Interviewer: A phenylalanine in a loop of bacterial dTTP/UTP pyrophosphatase marks the site for this 63-residue minibinder.

The target sequence is: MPPKPNLVLASASPRRQELLRLLQVEFEVLPSQIRETTKKNETPPELVQRLAQAKALWAQRMRPKSIIVGADTVVVCDDQILGKPHSALAARRMLNMLSGRNHEVLTGVCTLYEQHCEVDVSRTVVQFSPLSSREIKAYLNTAEPFDKAGAYAIQGFGSRFIERVDGCYFNVVGLPLSLLYQMLKKMGFPFNG

The starting binder, our first baseline, is: MIEEWPGMSLDEFAEYQAPMAEVLYNYFMAEGEMSEEEVKRFVATIIEGNFEDFLIEKEEAAQ

A model of the two together, with the target as the first chain:
């Protein structure tokens, strides 16, 4: 009987782990240890696809017989990538940029098995309500913003600021499940059903 | 602009940072994504950034 390859998530993100569990599959978590650098003139879709692939390739070196899932997520507003804030002021500035506006969340996804590599990107538009200074202050006092791209999370306190999601909700959380499901099916992963 | 910070002395600002560091530490320890050592470094990074921003704002306000 041919061996069934294990599934590996190349991410430390608890949110991505929880999302992947929704597909009702067994998987190992193997956080990648790559430098997440930007390149001059690289577009956000190019960036997230490159980093998703780099994370998957790193994990494949450690698990060469497994199916590897890599992912990378950025928040883009006014053609600027918003990373994780490094101070309260940075977080406040990001939230002021997002206030009362649309922005994009992009997640690159890579599936890797042996020599087969698929890379794709999911894009979702998110609309924030106008935020008052009091609301931003309260949010910063929760600590939630400080390890999140764009200084917010849709699944927590920040949910109160989101008026509309146009696209995949799971992409905004950090792992576009419908896209990933199709990529794994294409690769022959044995889902139940 | 940091709305809560204008007008604080350095001593007042430093006292304000201690409760913030505790909130950050407790939140990220409970989240479970990072080891305690990683949480401490992450919190230190945020607090250091707050001090850097505070000193810049103080210098600019004095001009």
């Amino acid at each position: 009987m041919p061996p069934k390859p294990n599934l590996v998530l190349a991410s430390a993100s608890p949110r991505r782990q929880e999302l992947l569990r929704l597909l009702q599959v067994e998987f190992e978590v193997l956080p990648s240890q790559i430098r997440e650098t930007t390149k001059k003139n690289e577009t956000p879709p190019e960036l997230v696809q490159r980093l998703a692939q780099a994370k998957a390739l790193w994990a494949q070196r450690m698990r060469p017989k497994s199916i590897i899932v890599g992912a990378d997520t950025v928040v883009v507003c006014d053609d600027q990538i918003l990373g994780k804030p490094h101070s309260a002021l940075a977080a406040r500035r990001m939230l002021n940029m997002l206030s009362g506006r649309n922005h994009e969340v992009l997640t690159g996804v890579c599936t890797l098995y042996e020599q087969h590599c698929e890379v794709d990107v999911s894009r979702t538009v998110v609309q924030f309500s106008p935020l008052s200074s009091r609301e931003i202050k309260a949010y910063l006092n929760t600590a939630e913003p400080f390890d999140k791209a764009g200084a917010y999370a849709i699944q927590g306190f920040g949910s109160r600021f989101i008026e509309r999601v146009d696209g995949c909700y799971f992409n905004v959380v950090g792992l576009p499940l419908s896209l990933l499901y199709q990529m794994l099916k294409k690769m022959g992963f044995p889902f139940n059903g | 602009m940091i709305e809560e910070w204008p007008g604080m002395s350095l001593d007042e600002f430093a006292e304000y940072q201690a409760p913030m560091a505790e909130v950050l530490y407790n939140y990220f320890m409970a989240e479970g994504e990072m080891s305690e050592e990683e949480v401490k470094r992450f919190v230190a990074t945020i607090i250091e950034g707050n001090f850097e921003d505070f000193l810049i704002e103080k210098e600019e306000a004095a001009q």

What are the comparisons based on?

Designer: All structures and binding changes are computed predictions for each variant, not measurements.

Interviewer: The binder's E3, in helix 1, grazes target R92 and S133. With E3S, would the complex be more or less stable?

Designer: Less stable, by prediction. S3 makes no lasting contact. The glutamate's charge probably helps by attracting R92, even without a close pairing.

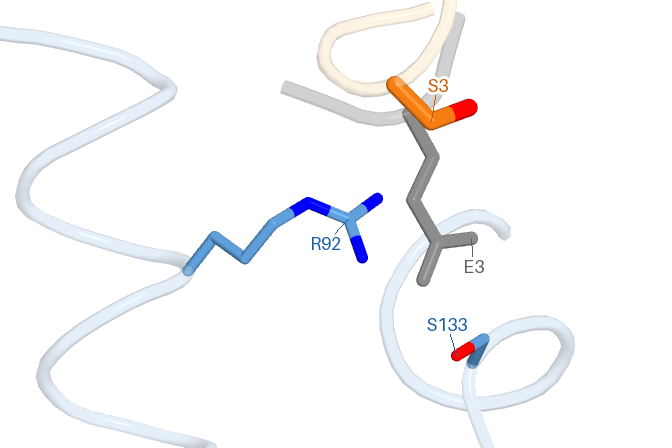
E3S is shown near R92 and S133, with the old side chain gray, the new one orange and target residues blue. The close-ups each come from a single predicted structure, whose polar contacts are dashed; the text counts only contacts that most of the models share.

Interviewer: In binder helix 3, I46 rests against target H86 and that phenylalanine, F146. Does I46M make the binder stickier?

Designer: No, it is predicted to be less sticky. M46 keeps both partners and adds S87. Elsewhere, binder E57 gains a salt bridge to target R93, while binder W5 loses target A88. Flexible methionine may fit here less snugly than branched isoleucine.

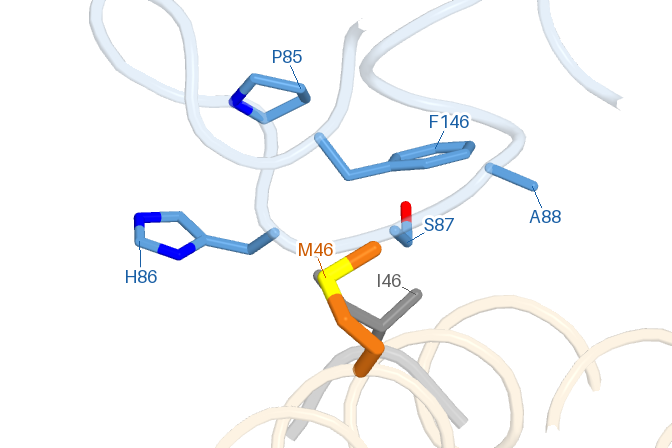
I46M is shown with target H86, S87, A88 and F146.

Interviewer: How does I46S, at that same contact with H86 and F146, alter the interaction?

Designer: The predicted interaction is greatly diminished, and no reliable bound arrangement emerges. Small, polar serine probably cannot supply the hydrophobic bulk those rings need. I46 stays.

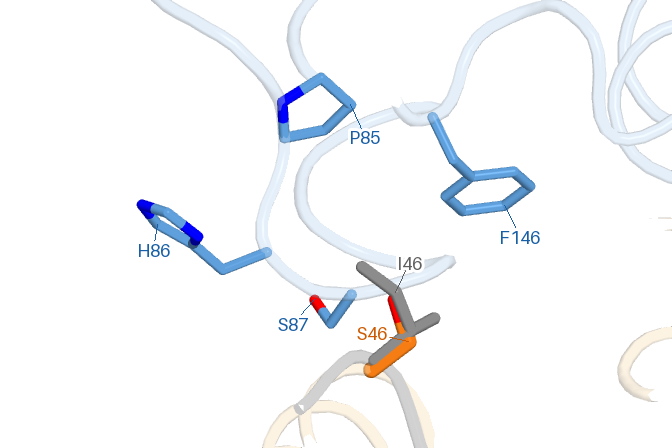
I46S is overlaid on the baseline pose near target H86, S87 and F146.

Interviewer: L24, in binder helix 2, lies against target A143 and F146. Does L24M cost anything in binding?

Designer: No, it gains predicted binding and becomes the baseline. M24 has the same partners, and binder M20 now reaches target N141 and A143. The unbranched side chain may let helix 2 settle more comfortably against this loop.

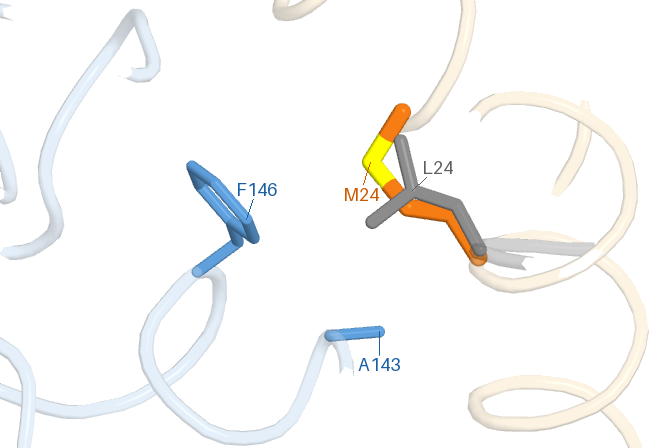
L24M is shown with target A143 and F146.

Interviewer: Further along helix 2, Y27 leans on target A143 and E144. Does Y27N leave affinity intact?

Designer: No, predicted affinity drops sharply, and the binder cannot be placed with confidence. Asparagine is probably too short and polar to replace the ring's broad surface.

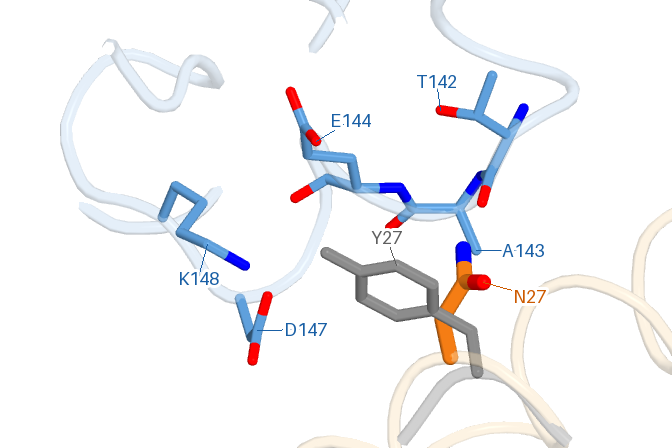
Y27N is overlaid on the baseline pose near target A143 and E144.

Interviewer: E33, in a binder loop, touches target A12 and P14 and sits near D147, another negative charge. Would E33F make the complex more or less stable?

Designer: About equally stable in the model, so E33 stays. F33 lies against target P14 and E18. It removes a likely repulsion, but may also give up attraction to nearby target R15.

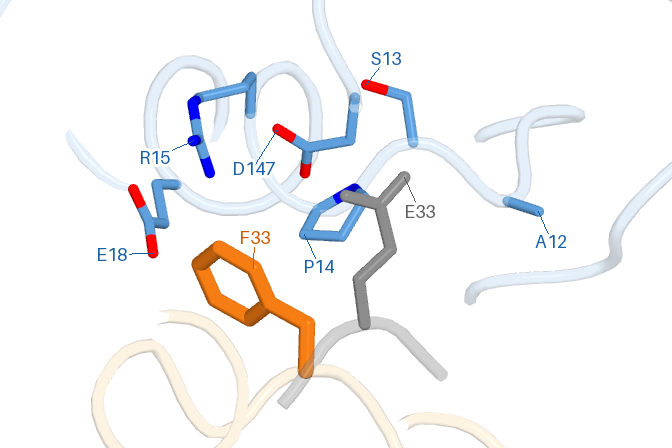
E33F is shown with target A12, P14, R15, E18 and D147.

Interviewer: In helix 2, binder E31 forms salt bridges with target R15 and K148, close to D147. In helix 3, binder D53 hydrogen-bonds to target S87 and touches L89. Does E31N+D53E make the binder stickier?

Designer: No, less sticky, as modelled. N31 only brushes D147, and E53 keeps L89 but loses the hydrogen bond, perhaps because it is longer. Either substitution could be responsible.

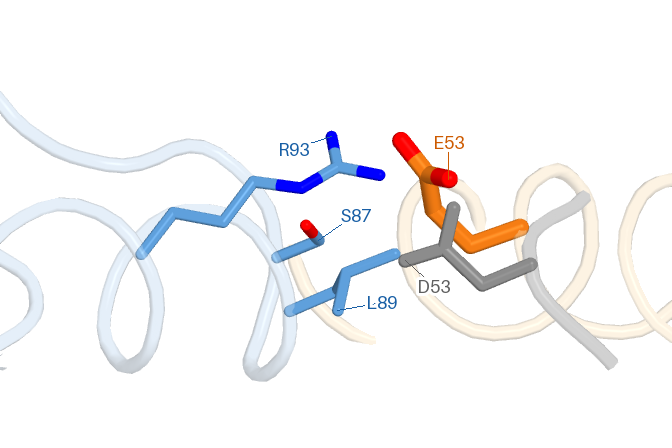
D53E is shown with target S87, L89 and R93.

Interviewer: In binder helix 1, I2 skims target R92, and G7 has no regular partner. How does I2V+G7D alter the interaction?

Designer: It leaves the predicted interaction essentially unaltered, and the baseline stands. Neither new residue holds a target contact, which likely explains the tolerance.

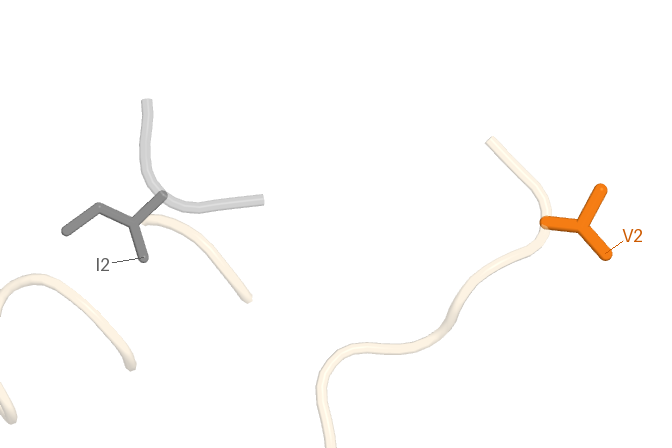
I2V is shown with the old binder overlaid on the new pose and no target residue close enough to draw.

Interviewer: Binder F28, in helix 2, presses on target D147, while binder E33 meets A12 and P14. Does F28W+E33S cost any binding?

Designer: Yes, much of the predicted binding is lost, leaving no trustworthy pose. Since position 33 tolerates phenylalanine, I suspect crowding by the larger tryptophan, but an effect of serine cannot be excluded.

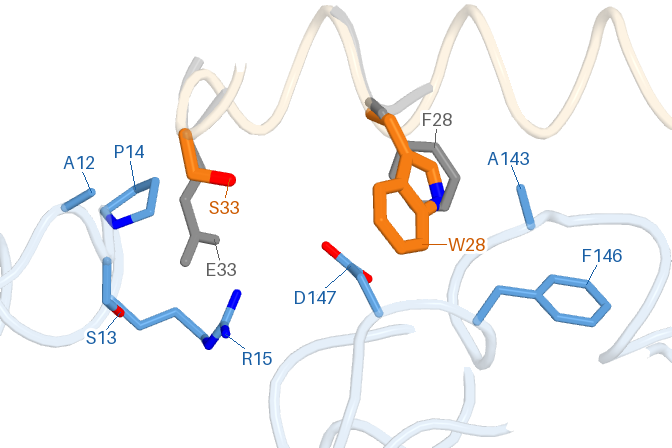
F28W+E33S is overlaid on the baseline pose near target A12, P14, F146 and D147.

Interviewer: At the binder's N-terminus, M1 and I2 both lightly touch target R92. Does M1G+I2V leave affinity intact?

Designer: Yes, predicted affinity is intact, though with no gain to carry forward. Neither smaller residue keeps a steady contact, suggesting those light touches contribute little.

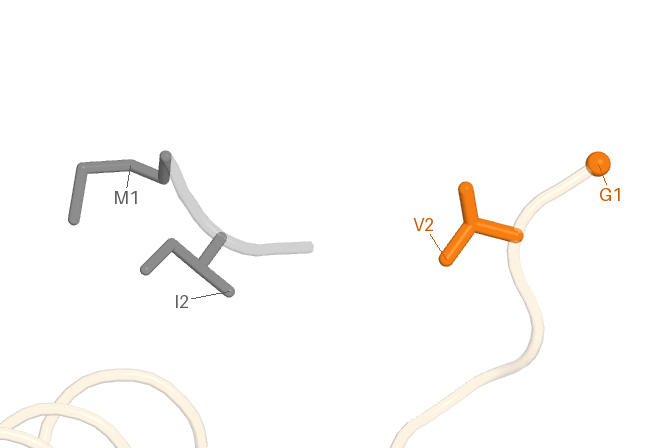
M1G+I2V is shown with the old binder overlaid on the new pose and no target residue close enough to draw.

Interviewer: Binder F28 sits on target D147, and E57, in binder helix 3, just reaches target L89. With F28K+E57I, is the complex more or less stable?

Designer: About equally stable, by prediction, so neither is kept. K28 forms a salt bridge with D147, and I57 still only grazes L89. Binder E3 pairs with target R92 and binder T45 meets target H86, but binder E31 loses both its salt bridges. The gains and losses may cancel.

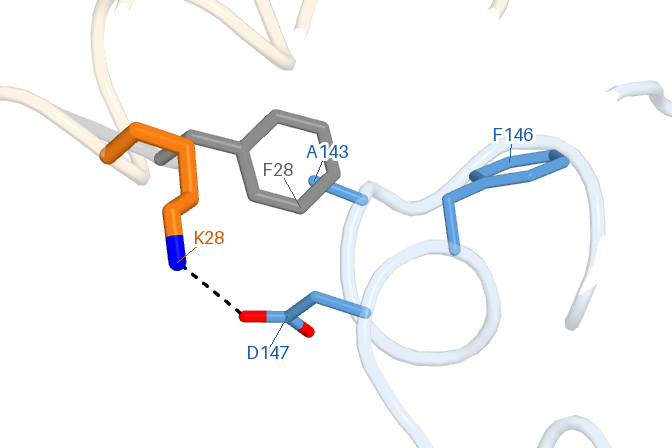
F28K is shown with target A143, F146 and D147.

Interviewer: In binder helix 3, T45 brushes target H86, while N50 touches target S87 and hydrogen-bonds to the backbone of A88. Is T45L+N50S stickier?

Designer: No, this candidate is predicted to be less sticky. L45 still only brushes H86. S50 keeps the hydrogen bond but loses the packing against S87, a plausible cause, though the two substitutions cannot be separated.

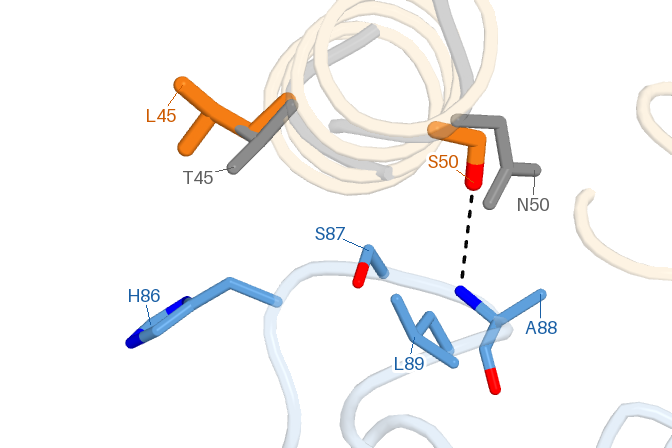
T45L+N50S is shown with target H86, S87, A88 and L89.

Interviewer: In binder helix 2, M20 contacts target N141 and A143, and E31 pairs with target R15 and K148. How does M20Q+E31K alter the interaction?

Designer: The modelled interaction is about the same, and the baseline stays. Q20 has no lasting contact. K31 pairs with target D147 but sits near the positive K148. Because this patch carries both charges, either sign can apparently find a partner.

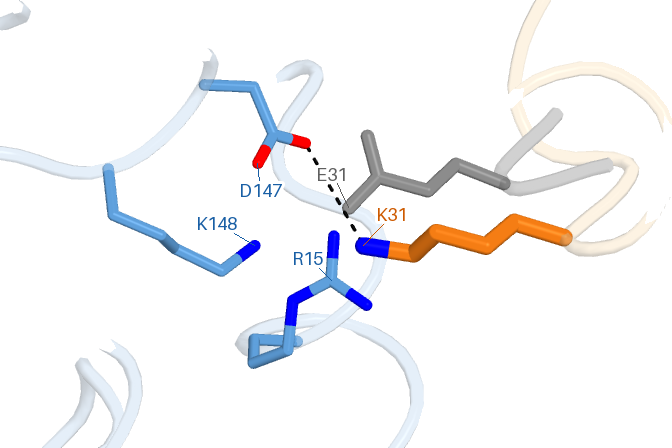
E31K is shown with target R15, D147 and K148.

Interviewer: Back to binder Y27, against target A143 and E144. Does Y27W cost anything?

Designer: Yes, the predicted loss of binding is large, with no dependable placement of the binder. With both asparagine and tryptophan faring so poorly, the position seems to need tyrosine's size and shape, or perhaps its hydroxyl.

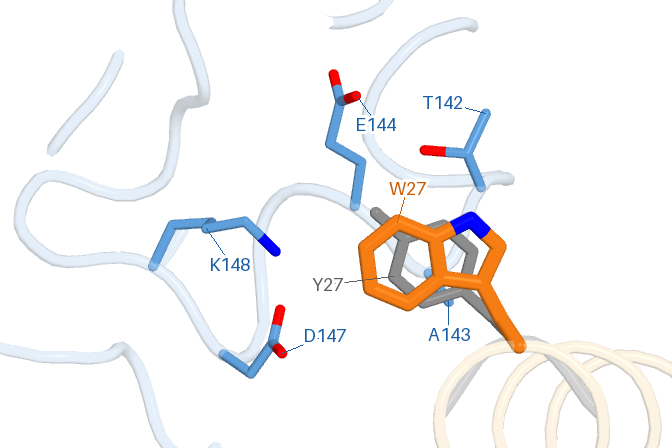
Y27W is shown with target A143, E144, D147 and K148.

Interviewer: F42, in binder helix 3, nestles against target F146 and D147, and binder E31 bridges to R15 and K148. Does E31Q+F42V leave affinity intact?

Designer: No, computed affinity drops. Q31 only skims the charged patch and P14, and V42 no longer holds the target. Other candidates lose E31's bridges without a net cost, so the missing ring is my suspect, although those candidates also gain a bridge to D147.

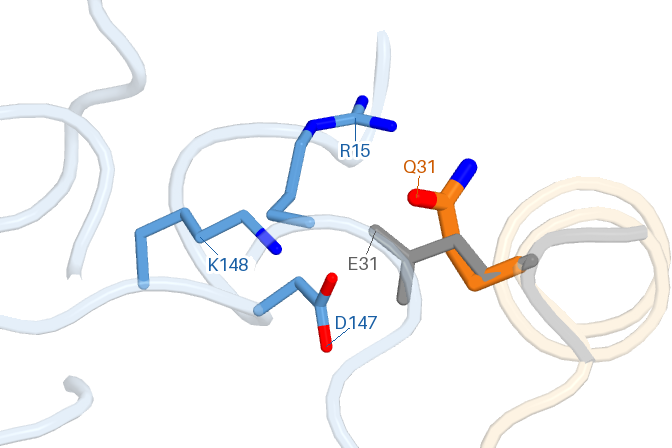
E31Q is shown with target R15, D147 and K148.

Interviewer: Also in binder helix 3, F54 has no consistent target contact, and E57 grazes target L89. Would F54Y+E57L make the complex more or less stable?

Designer: Far more stable in the prediction, and it becomes the baseline. Y54 still has no steady partner, and L57 only grazes L89. Binder E3 gains a salt bridge to target R92, but that also appears with F28K+E57I without a net benefit. The contacts do not explain a gain this large, and neither substitution can take the credit alone.

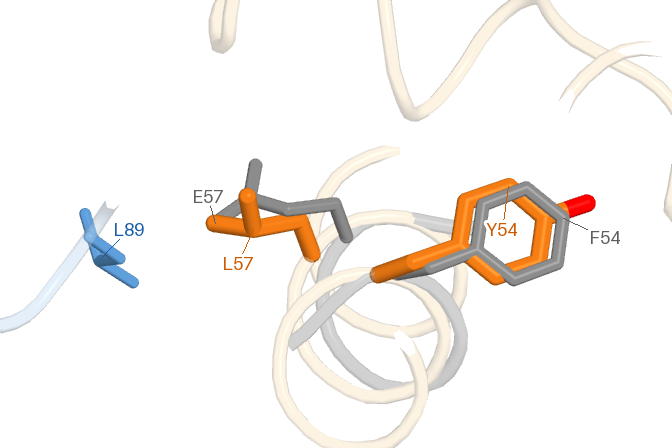
F54Y+E57L is shown with target L89.

Interviewer: Binder M20 still lies against target N141 and A143. Does M20R make this baseline stickier?

Designer: No, about equally sticky as modelled, so M20 stays. R20 hydrogen-bonds to target N141 and the backbone of L140, apparently an even trade for methionine's packing. Binder E33 also picks up target A12.

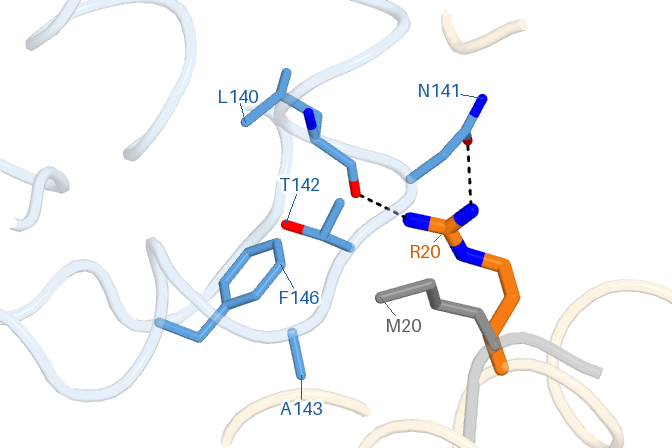
M20R is shown with target L140, N141 and A143.

Interviewer: Which candidate is best overall?

Designer: The one carrying L24M+F54Y+E57L. It has a confidently modelled interface and is predicted to bind far better than the start.

Its sequence is: MIEEWPGMSLDEFAEYQAPMAEVMYNYFMAEGEMSEEEVKRFVATIIEGNFEDYLILKEEAAQ

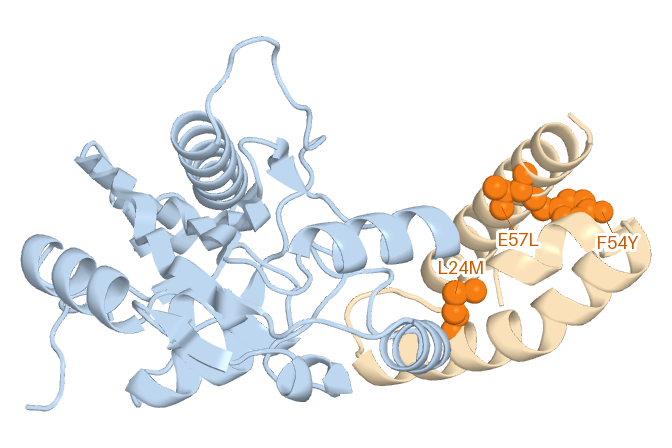
The final complex is shown with the target pale blue, the binder pale orange and the side chains of L24M+F54Y+E57L as orange spheres.

Interviewer: What does this target want from a binder?

Designer: The predictions favor closely fitted hydrophobic side chains around the target loop from A143 to D147. On the binder, that means methionine over leucine at 24, tyrosine at 27, isoleucine at 46 and probably phenylalanine at 42. Along target S87 to L89, they appear to favor binder N50 and D53, which combine hydrogen bonds with packing. They also favor glutamate at binder position 3, near target R92, and the binder pair Y54 and L57, despite its scant direct contact.

There is more freedom at binder positions 1, 2, 7, 20 and 33, and lysine at 28 or 31 is tolerated in candidates where it pairs with target D147. The predictions argue against a much smaller or larger residue at 27, serine or methionine at 46, and F28W+E33S. Neutral amides at 31 also deserve caution, though they appear only alongside other substitutions.